# Side-chain changes in a nanobody modelled against Liberibacter lysozyme

The target was lysozyme from Liberibacter.

Target sequence: MKFLTQVFKVSPSLIDAGENRISAIGDFVFNLGIARYRGSTLRKRVDVGDWKSASDECKKWCSAGQEKLRGLVLRRKVEADLLLKD

Starting nanobody (VHH), numbered sequentially along the chain: QVQLQESGGGLVQAGGSLRLSCAASGITISTNYAAWYRQTPGKQRERIAIISNRGDIFYVDSVKGRFTISRDDAKNTMYLQMNSLIPEDTAVYYCNLIRYPYGTRTDFWGRGTQVTVSS

A model of the two together, with the target as the first chain:
Amino acid sequence: MKFLTQVFKVSPSLIDAGENRISAIGDFVFNLGIARYRGSTLRKRVDVGDWKSASDECKKWCSAGQEKLRGLVLRRKVEADLLLKD
Amino acid sequence: QVQLQESGGGLVQAGGSLRLSCAASGITISTNYAAWYRQTPGKQRERIAIISNRGDIFYVDSVKGRFTISRDDAKNTMYLQMNSLIPEDTAVYYCNLIRYPYGTRTDFWGRGTQVTVSS
């Protein structure tokens, strides 16, 4: 689980946040990379358990350059919904 | 041994202010998650404020704008500044430090300090 080990090093509080929230952030990091997550406002909200704000921040990550991409919108929506299920 | 000691509680009239302190020994506040909880009789403890090891802060809606969590790393002490107090804030307030070693969570708790807000 080397990949999830990196996620937990950046956001230790995820370990007790529930499977849905862990999966959401794991999927985000798998898709967009740990460096983007580490520097994100999403990470800040995750770290303090502000899940409503985390869900909203997650949805913002849906563009390549200036273009909003439908595939990213759908993926972020799934992740954002998972952040609210626990 | 880890010890957390709250102070600064007491009786205050509605509209007043108090500052709670949590002095830590045996553990460093600035490298851990730090939080304030409160508890009224017959209810579970409620986390009302948290500061992450990176300094990110969150408050529950019932205290947002009125309470401020902070820490002084040189004194290894965490604070809760409570303004515009209302009777509903009456509770025992606990400081909490959370350490996440290797995929586990370890909590440390103070003994609590009573805050009573009279109308």

Every structure and outcome here is a prediction drawn from a computed model of the interface, and none was measured.

## 1. Position 100

Changing Y to F at position 100, in the nanobody's CDR3, gave a design that ranked far lower than the starting sequence, which remained the parent. Y100 had rested against P12, S13 and I15 on a target helix, whereas the variant could not be placed with confidence. Only a hydroxyl was removed, which suggests that this polar tip mattered, although no hydrogen bond accounted for it.

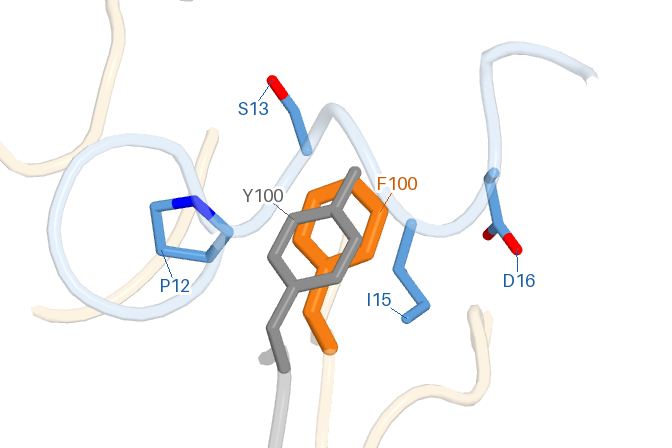
Y to F at position 100, with the old side chain in gray, the new one in orange and target P12, S13, I15 and D16 in blue. Dashes in these pictures mark polar contacts in a single prediction; the text counts only contacts that most of the models share.

## 2. Positions 33, 58 and 100

This design combined Y to F at position 33, F to L at position 58 and Y to H at position 100. It ranked far lower and had no reliable pose. In the parent, Y33 of CDR1 lay against target S13, and F58 of CDR2 covered target V48 and D50. These side chains and Y100 all became smaller, so lost packing was a plausible cause.

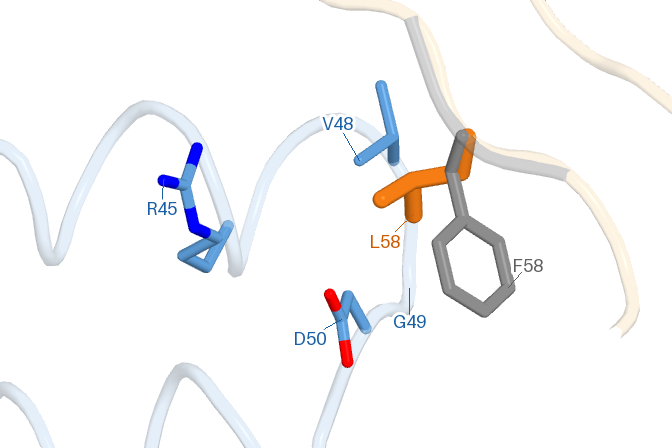
F to L at position 58, laid onto the parent's pose beside target R45, V48, G49 and D50.

## 3. Positions 52 and 58

Pairing S to G at position 52 with F to Y at position 58, both in CDR2, ranked far lower. S52 had only grazed target D47 and V48, while F58 had packed on target V48 and D50. Glycine may have loosened the loop, or the added hydroxyl may have fitted poorly, but no dependable pose emerged to decide between them.

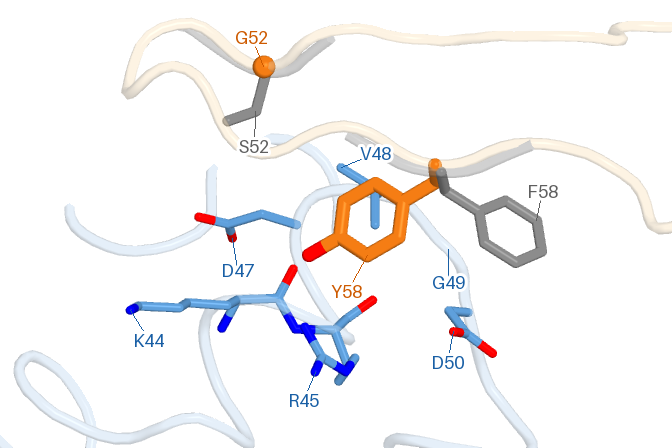
S to G at position 52 and F to Y at position 58, overlaid on the parent's pose near target D47, V48 and D50.

## 4. Positions 34 and 103

With A to L at position 34 and G to L at position 103, the design ranked higher and became the parent. In CDR3, G103 had scarcely reached target I15, but leucine extended to target F8, a natural partner for a nonpolar side chain. Position 34, in CDR1, made no lasting target contact before or after. The new packing was the likelier explanation, though an indirect effect of L34 remained possible.

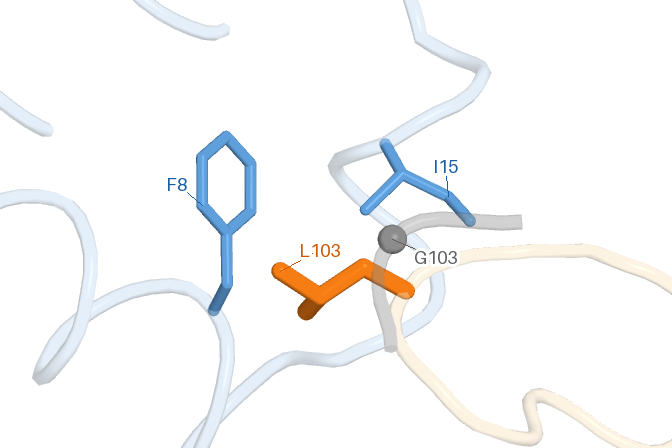
G to L at position 103, with target F8 and I15.

## 5. Positions 33, 52 and 103

The changes were Y to W at position 33, S to T at position 52 and L to I at position 103. Together they ranked far lower, leaving the nanobody's placement uncertain. The parent had set Y33 against target S13 and L103 against target F8, with S52 at the edge of target D47 and V48. A larger ring, or new branching close to the backbone, could have crowded any of these sites.

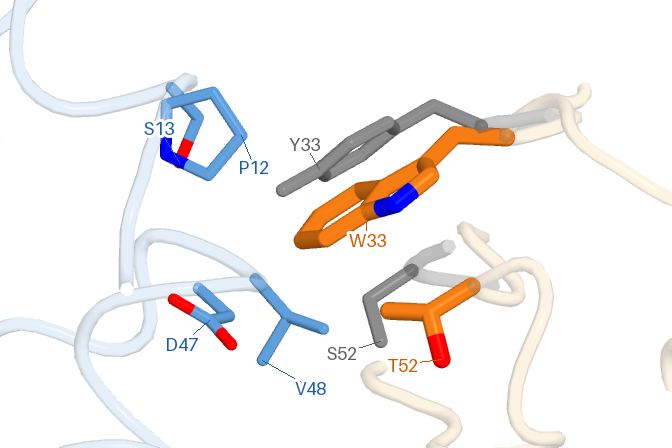
Y to W at position 33 and S to T at position 52, laid onto the parent's pose near target P12, S13, D47 and V48.

## 6. Position 52

On its own, S to N at position 52 ranked higher and was carried forward. Where serine had just brushed target D47 and V48, the longer asparagine packed against V48. The hydrogen bond from nanobody framework residue R47 to the backbone of target V48 disappeared, so the closer fit of CDR2 apparently outweighed that loss.

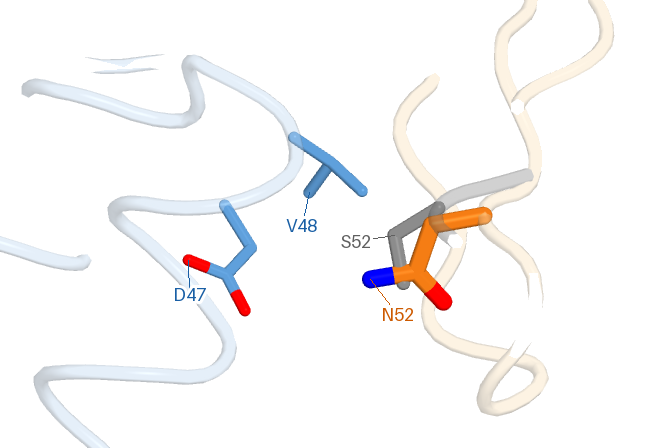
S to N at position 52, with target D47 and V48.

## 7. Position 99

A change of R to S at position 99, in CDR3, ranked about level with the parent and was not kept. Neither side chain engaged the target steadily. Elsewhere, nanobody N52 gained a hydrogen bond to target D47 and Y100 lost its packing on target I15, shifts that either offset each other or mattered little.

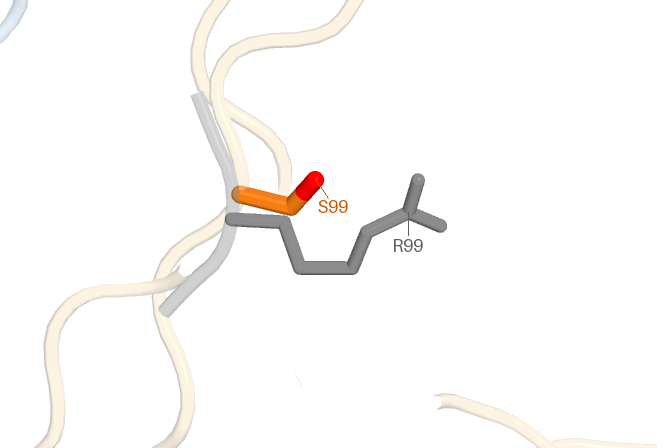
R to S at position 99, with no target residue near enough to draw.

## 8. Positions 52, 54 and 103

A design carrying N to D at position 52, R to S at position 54 and L to Y at position 103 ranked far lower. In the parent, N52 touched target V48, R54 of CDR2 lay against target R43 despite their like charges, and L103 met target F8 and I15. The variant lacked a credible pose. A negative charge near target D47, loss of the long arginine and a bulky ring at 103 were all possible causes.

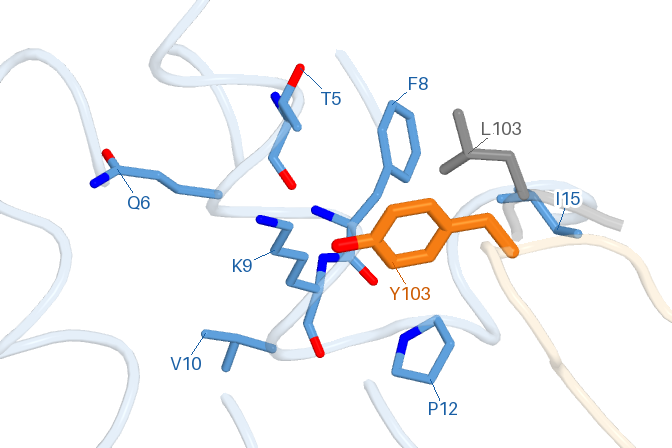
L to Y at position 103, overlaid on the parent's pose among target residues including F8, K9 and I15.

## 9. Positions 57, 99 and 104

Next came I to T at position 57, R to S at position 99 and T to R at position 104. The design ranked higher and became the parent. Position 57, in CDR2, remained in marginal contact with target V48, position 99 still had no steady partner, and position 104, in CDR3, gave up a faint contact with target I15.

Nanobody Y33 and N52 now packed on target D47, and N52 also hydrogen-bonded to it, while Y100 left target I15. Design 7 had produced that hydrogen bond without benefit, so the changes at 57 or 104 probably contributed, perhaps by indirectly tightening the packing.

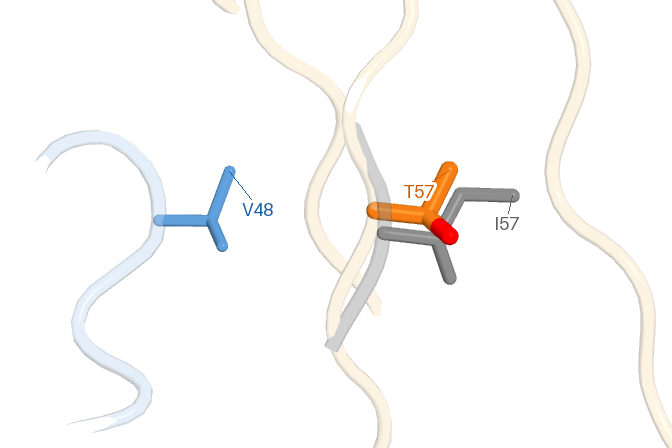
I to T at position 57, with target V48.

## 10. Position 102

The ranking stayed about the same after Y to N at position 102, and the parent was retained. This CDR3 position had no persistent target contact in either form. Nanobody Y33 gained a hydrogen bond to target D47, Y100 regained target I15 and R105 packed on target D16, yet these additions brought no clear predicted advantage.

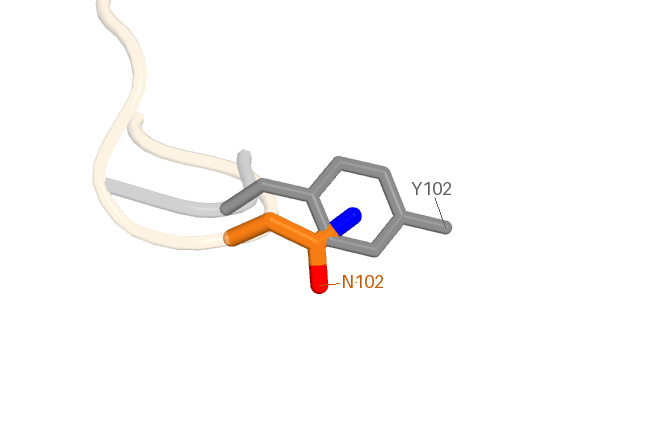
Y to N at position 102, with no target residue within drawing distance.

## 11. Positions 100 and 103

Combining Y to R at position 100 with L to I at position 103 ranked far lower and yielded no trustworthy pose. The parent's Y100 had covered target P12 and S13, and its L103 had fitted against target F8, K9 and I15. A flexible, charged chain may have replaced the ring poorly, and isoleucine may have lacked leucine's shape, but the effects could not be separated.

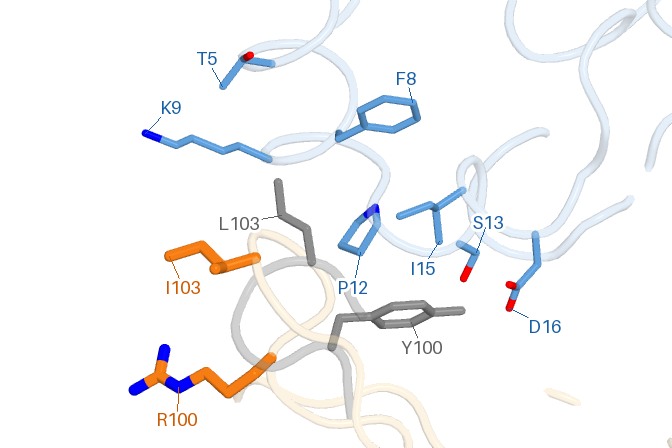
Y to R at position 100 and L to I at position 103, near target F8, K9, P12, S13 and I15.

## 12. Positions 54 and 57

With R to D at position 54 and T to I at position 57, the design ranked far lower. R54 had formed a salt bridge with target D47 and a hydrogen bond to the backbone of target V10. Aspartate instead paired with target R43 and brought a like charge close to target D47.

Nanobody Y33 and N52 also lost their packing on target D47, and F58 lost target G49. The charge reversal seemed the main cause, since position 57 still only skimmed target V48, but it was not tested alone.

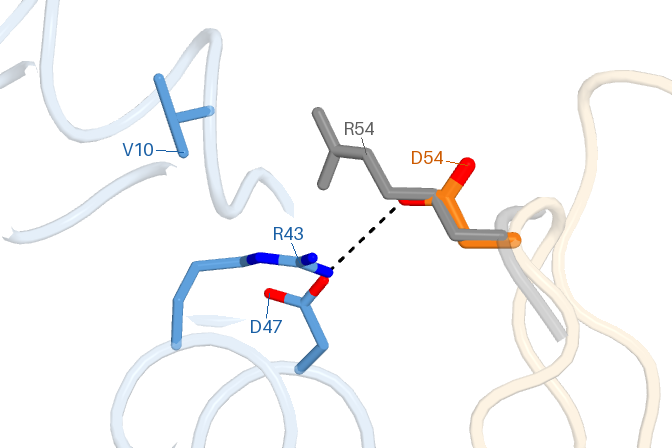
R to D at position 54, with target V10, R43 and D47.

## 13. Positions 50, 56 and 103

This design introduced I to F at position 50, D to L at position 56 and L to M at position 103. It ranked far lower, with no well-defined pose. In the parent's CDR2, I50 packed on target V48, and D56 formed a salt bridge with target R43 while lying against target K44. Leucine could not supply that charge pairing, and the other changes may have disturbed the fit at target V48 and F8.

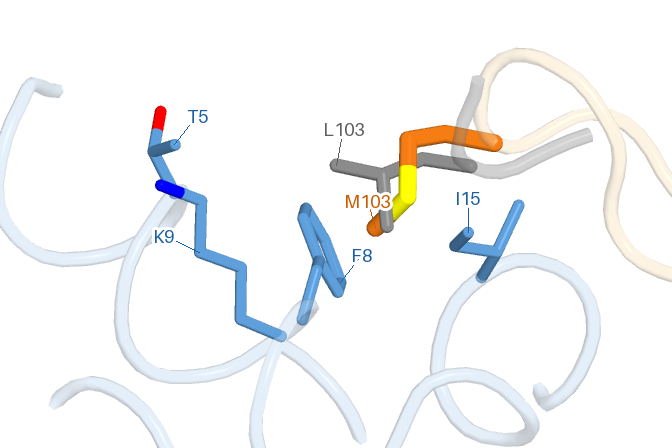
L to M at position 103, with target T5, F8, K9 and I15.

## 14. Positions 33 and 100

Changing Y to N at position 33 and Y to K at position 100 left the design ranked far lower. Both tyrosines had touched target P12, with Y33 also reaching target D47 and Y100 target S13. Proline packs well against aromatic rings, so removing both may explain why the variant found no convincing placement.

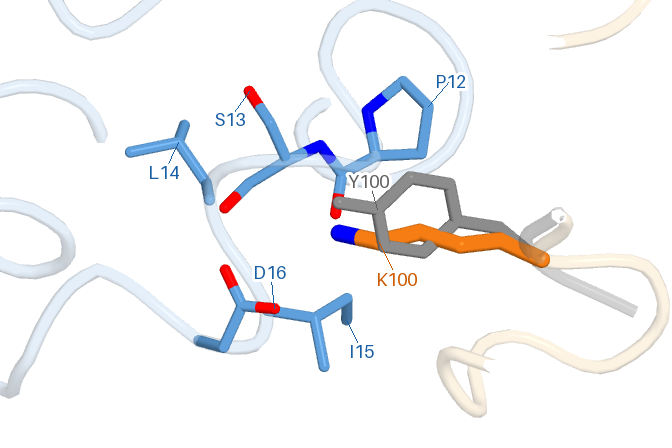
Y to K at position 100, laid onto the parent's pose beside target P12, S13, I15 and D16.

## 15. Positions 52, 58 and 100

Together, N to Y at position 52, F to M at position 58 and Y to N at position 100 ranked far lower. They replaced the amide that bonded to target D47, the ring over target V48, G49 and D50, and the ring on target P12 and S13. The resulting pose was too uncertain to show which loss mattered most.

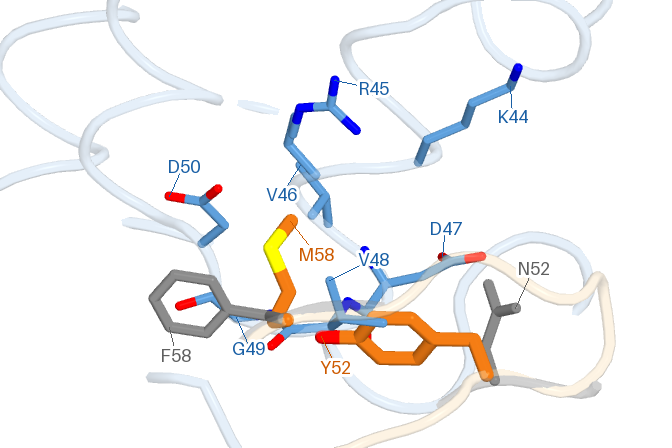
N to Y at position 52 and F to M at position 58, overlaid on the parent's pose near target D47, V48, G49 and D50.

## 16. Positions 100 and 105

The pair Y to H at position 100 and R to T at position 105, both in CDR3, ranked lower. The smaller histidine ring kept target P12 but lost S13, and threonine offered target D16 a hydrogen bond in place of a salt bridge. Nanobody R54 also lost its bonds to target V10 and D47, and L103 lost target I15. The substitutes appeared to do only part of the original residues' work.

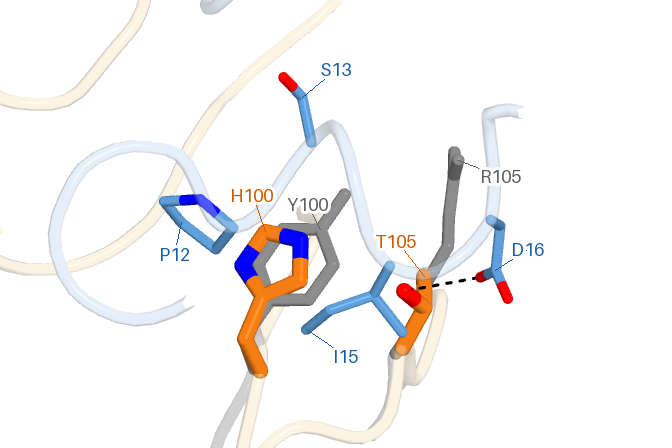
Y to H at position 100 and R to T at position 105, with target P12, S13, I15 and D16.

## 17. Positions 52, 58 and 101

After N to S at position 52, F to L at position 58 and P to A at position 101, the design ranked lower. Serine lost the hydrogen bond to target D47 and barely reached D47 or V48, while leucine kept target V48 and D50 but missed G49. Position 101, in CDR3, had no steady contact either way. Nanobody Y33 also lost target P12 and L103 lost target F8, suggesting a looser fit overall.

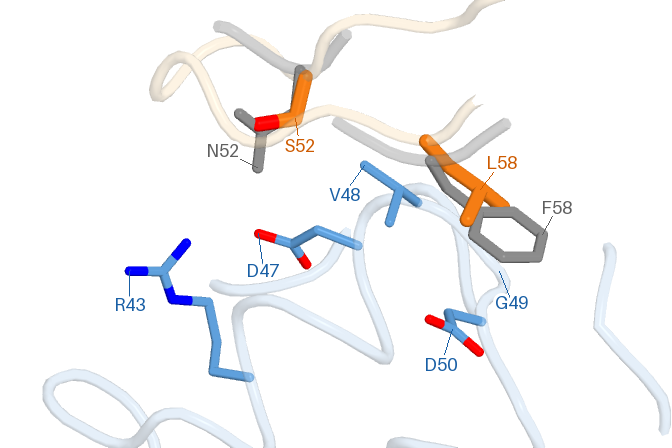
F to L at position 58 and N to S at position 52, near target D47, V48, G49 and D50.

## 18. Position 101

Tested alone, P to A at position 101 ranked roughly equal to the parent and was not adopted. Neither residue held a target contact. Nanobody N52 lost its packing on target D47, and R54 its bonds to target V10 and D47, at no evident cost, so those contacts were not clearly essential. The result pointed to positions 52 and 58 as the likelier sources of the drop in design 17.

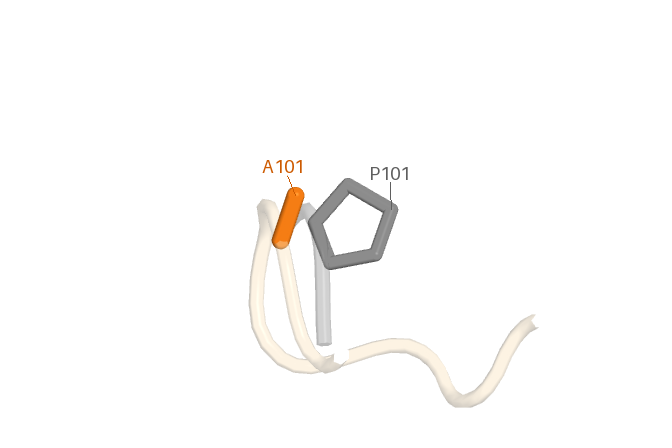
P to A at position 101, with no target residue close enough to show.

## 19. Positions 57, 58 and 100

A design with T to E at position 57, F to Y at position 58 and Y to F at position 100 ranked lower. E57 still only grazed target V48, Y58 kept target V48 and D50 but not G49, and F100 preserved the packing on target P12 and S13. These small differences did not readily explain the drop, although both aromatic changes had appeared in earlier designs that ranked far lower.

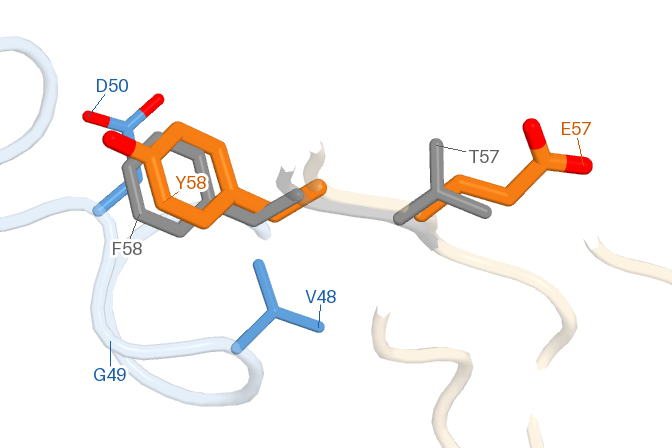
F to Y at position 58 and T to E at position 57, with target V48, G49 and D50.

## The best design and what the predictions favored

Design 9 was the best overall and ranked far higher than the start, with a moderately confident predicted interface. It carried A to L at position 34, S to N at position 52, I to T at position 57, R to S at position 99, G to L at position 103 and T to R at position 104.

Final sequence: QVQLQESGGGLVQAGGSLRLSCAASGITISTNYLAWYRQTPGKQRERIAIINNRGDTFYVDSVKGRFTISRDDAKNTMYLQMNSLIPEDTAVYYCNLISYPYLRRTDFWGRGTQVTVSS

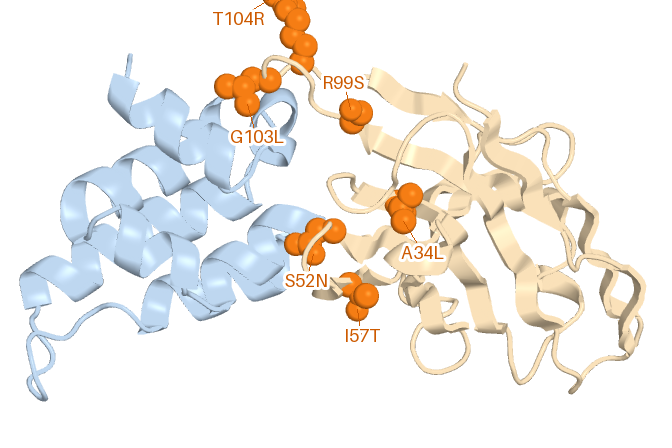
The whole final complex, with the target in pale blue, the nanobody in pale orange and side chains that differ from the start as orange spheres.

Along the target's helical surface from F8 to D16, the predictions favored nonpolar and aromatic packing with a charge pair at its edge. The nanobody supplied leucine at 103 against target F8, K9 and I15, tyrosines at 33 and 100 around target P12, and arginine at 105 opposite target D16.

From target R43 to D50, they favored enclosing V48 with the nanobody's hydrophobic I50 and F58 and its neutral amide N52, which also reached target D47. Complementary charges lay alongside, with nanobody R54 facing target D47 and nanobody D56 facing target R43.

The predictions argued against replacing nanobody Y100, even with phenylalanine. Designs that altered Y33, F58 or L103, or removed the charge carried by R54, D56 or R105, also ranked lower, though always with other changes present. Nanobody positions 99, 101 and 102 tolerated the substitutions tried. The favored approach was to keep the rings and charge pairs while giving small residues at the interface, as at 52 and 103, enough side chain to reach the target.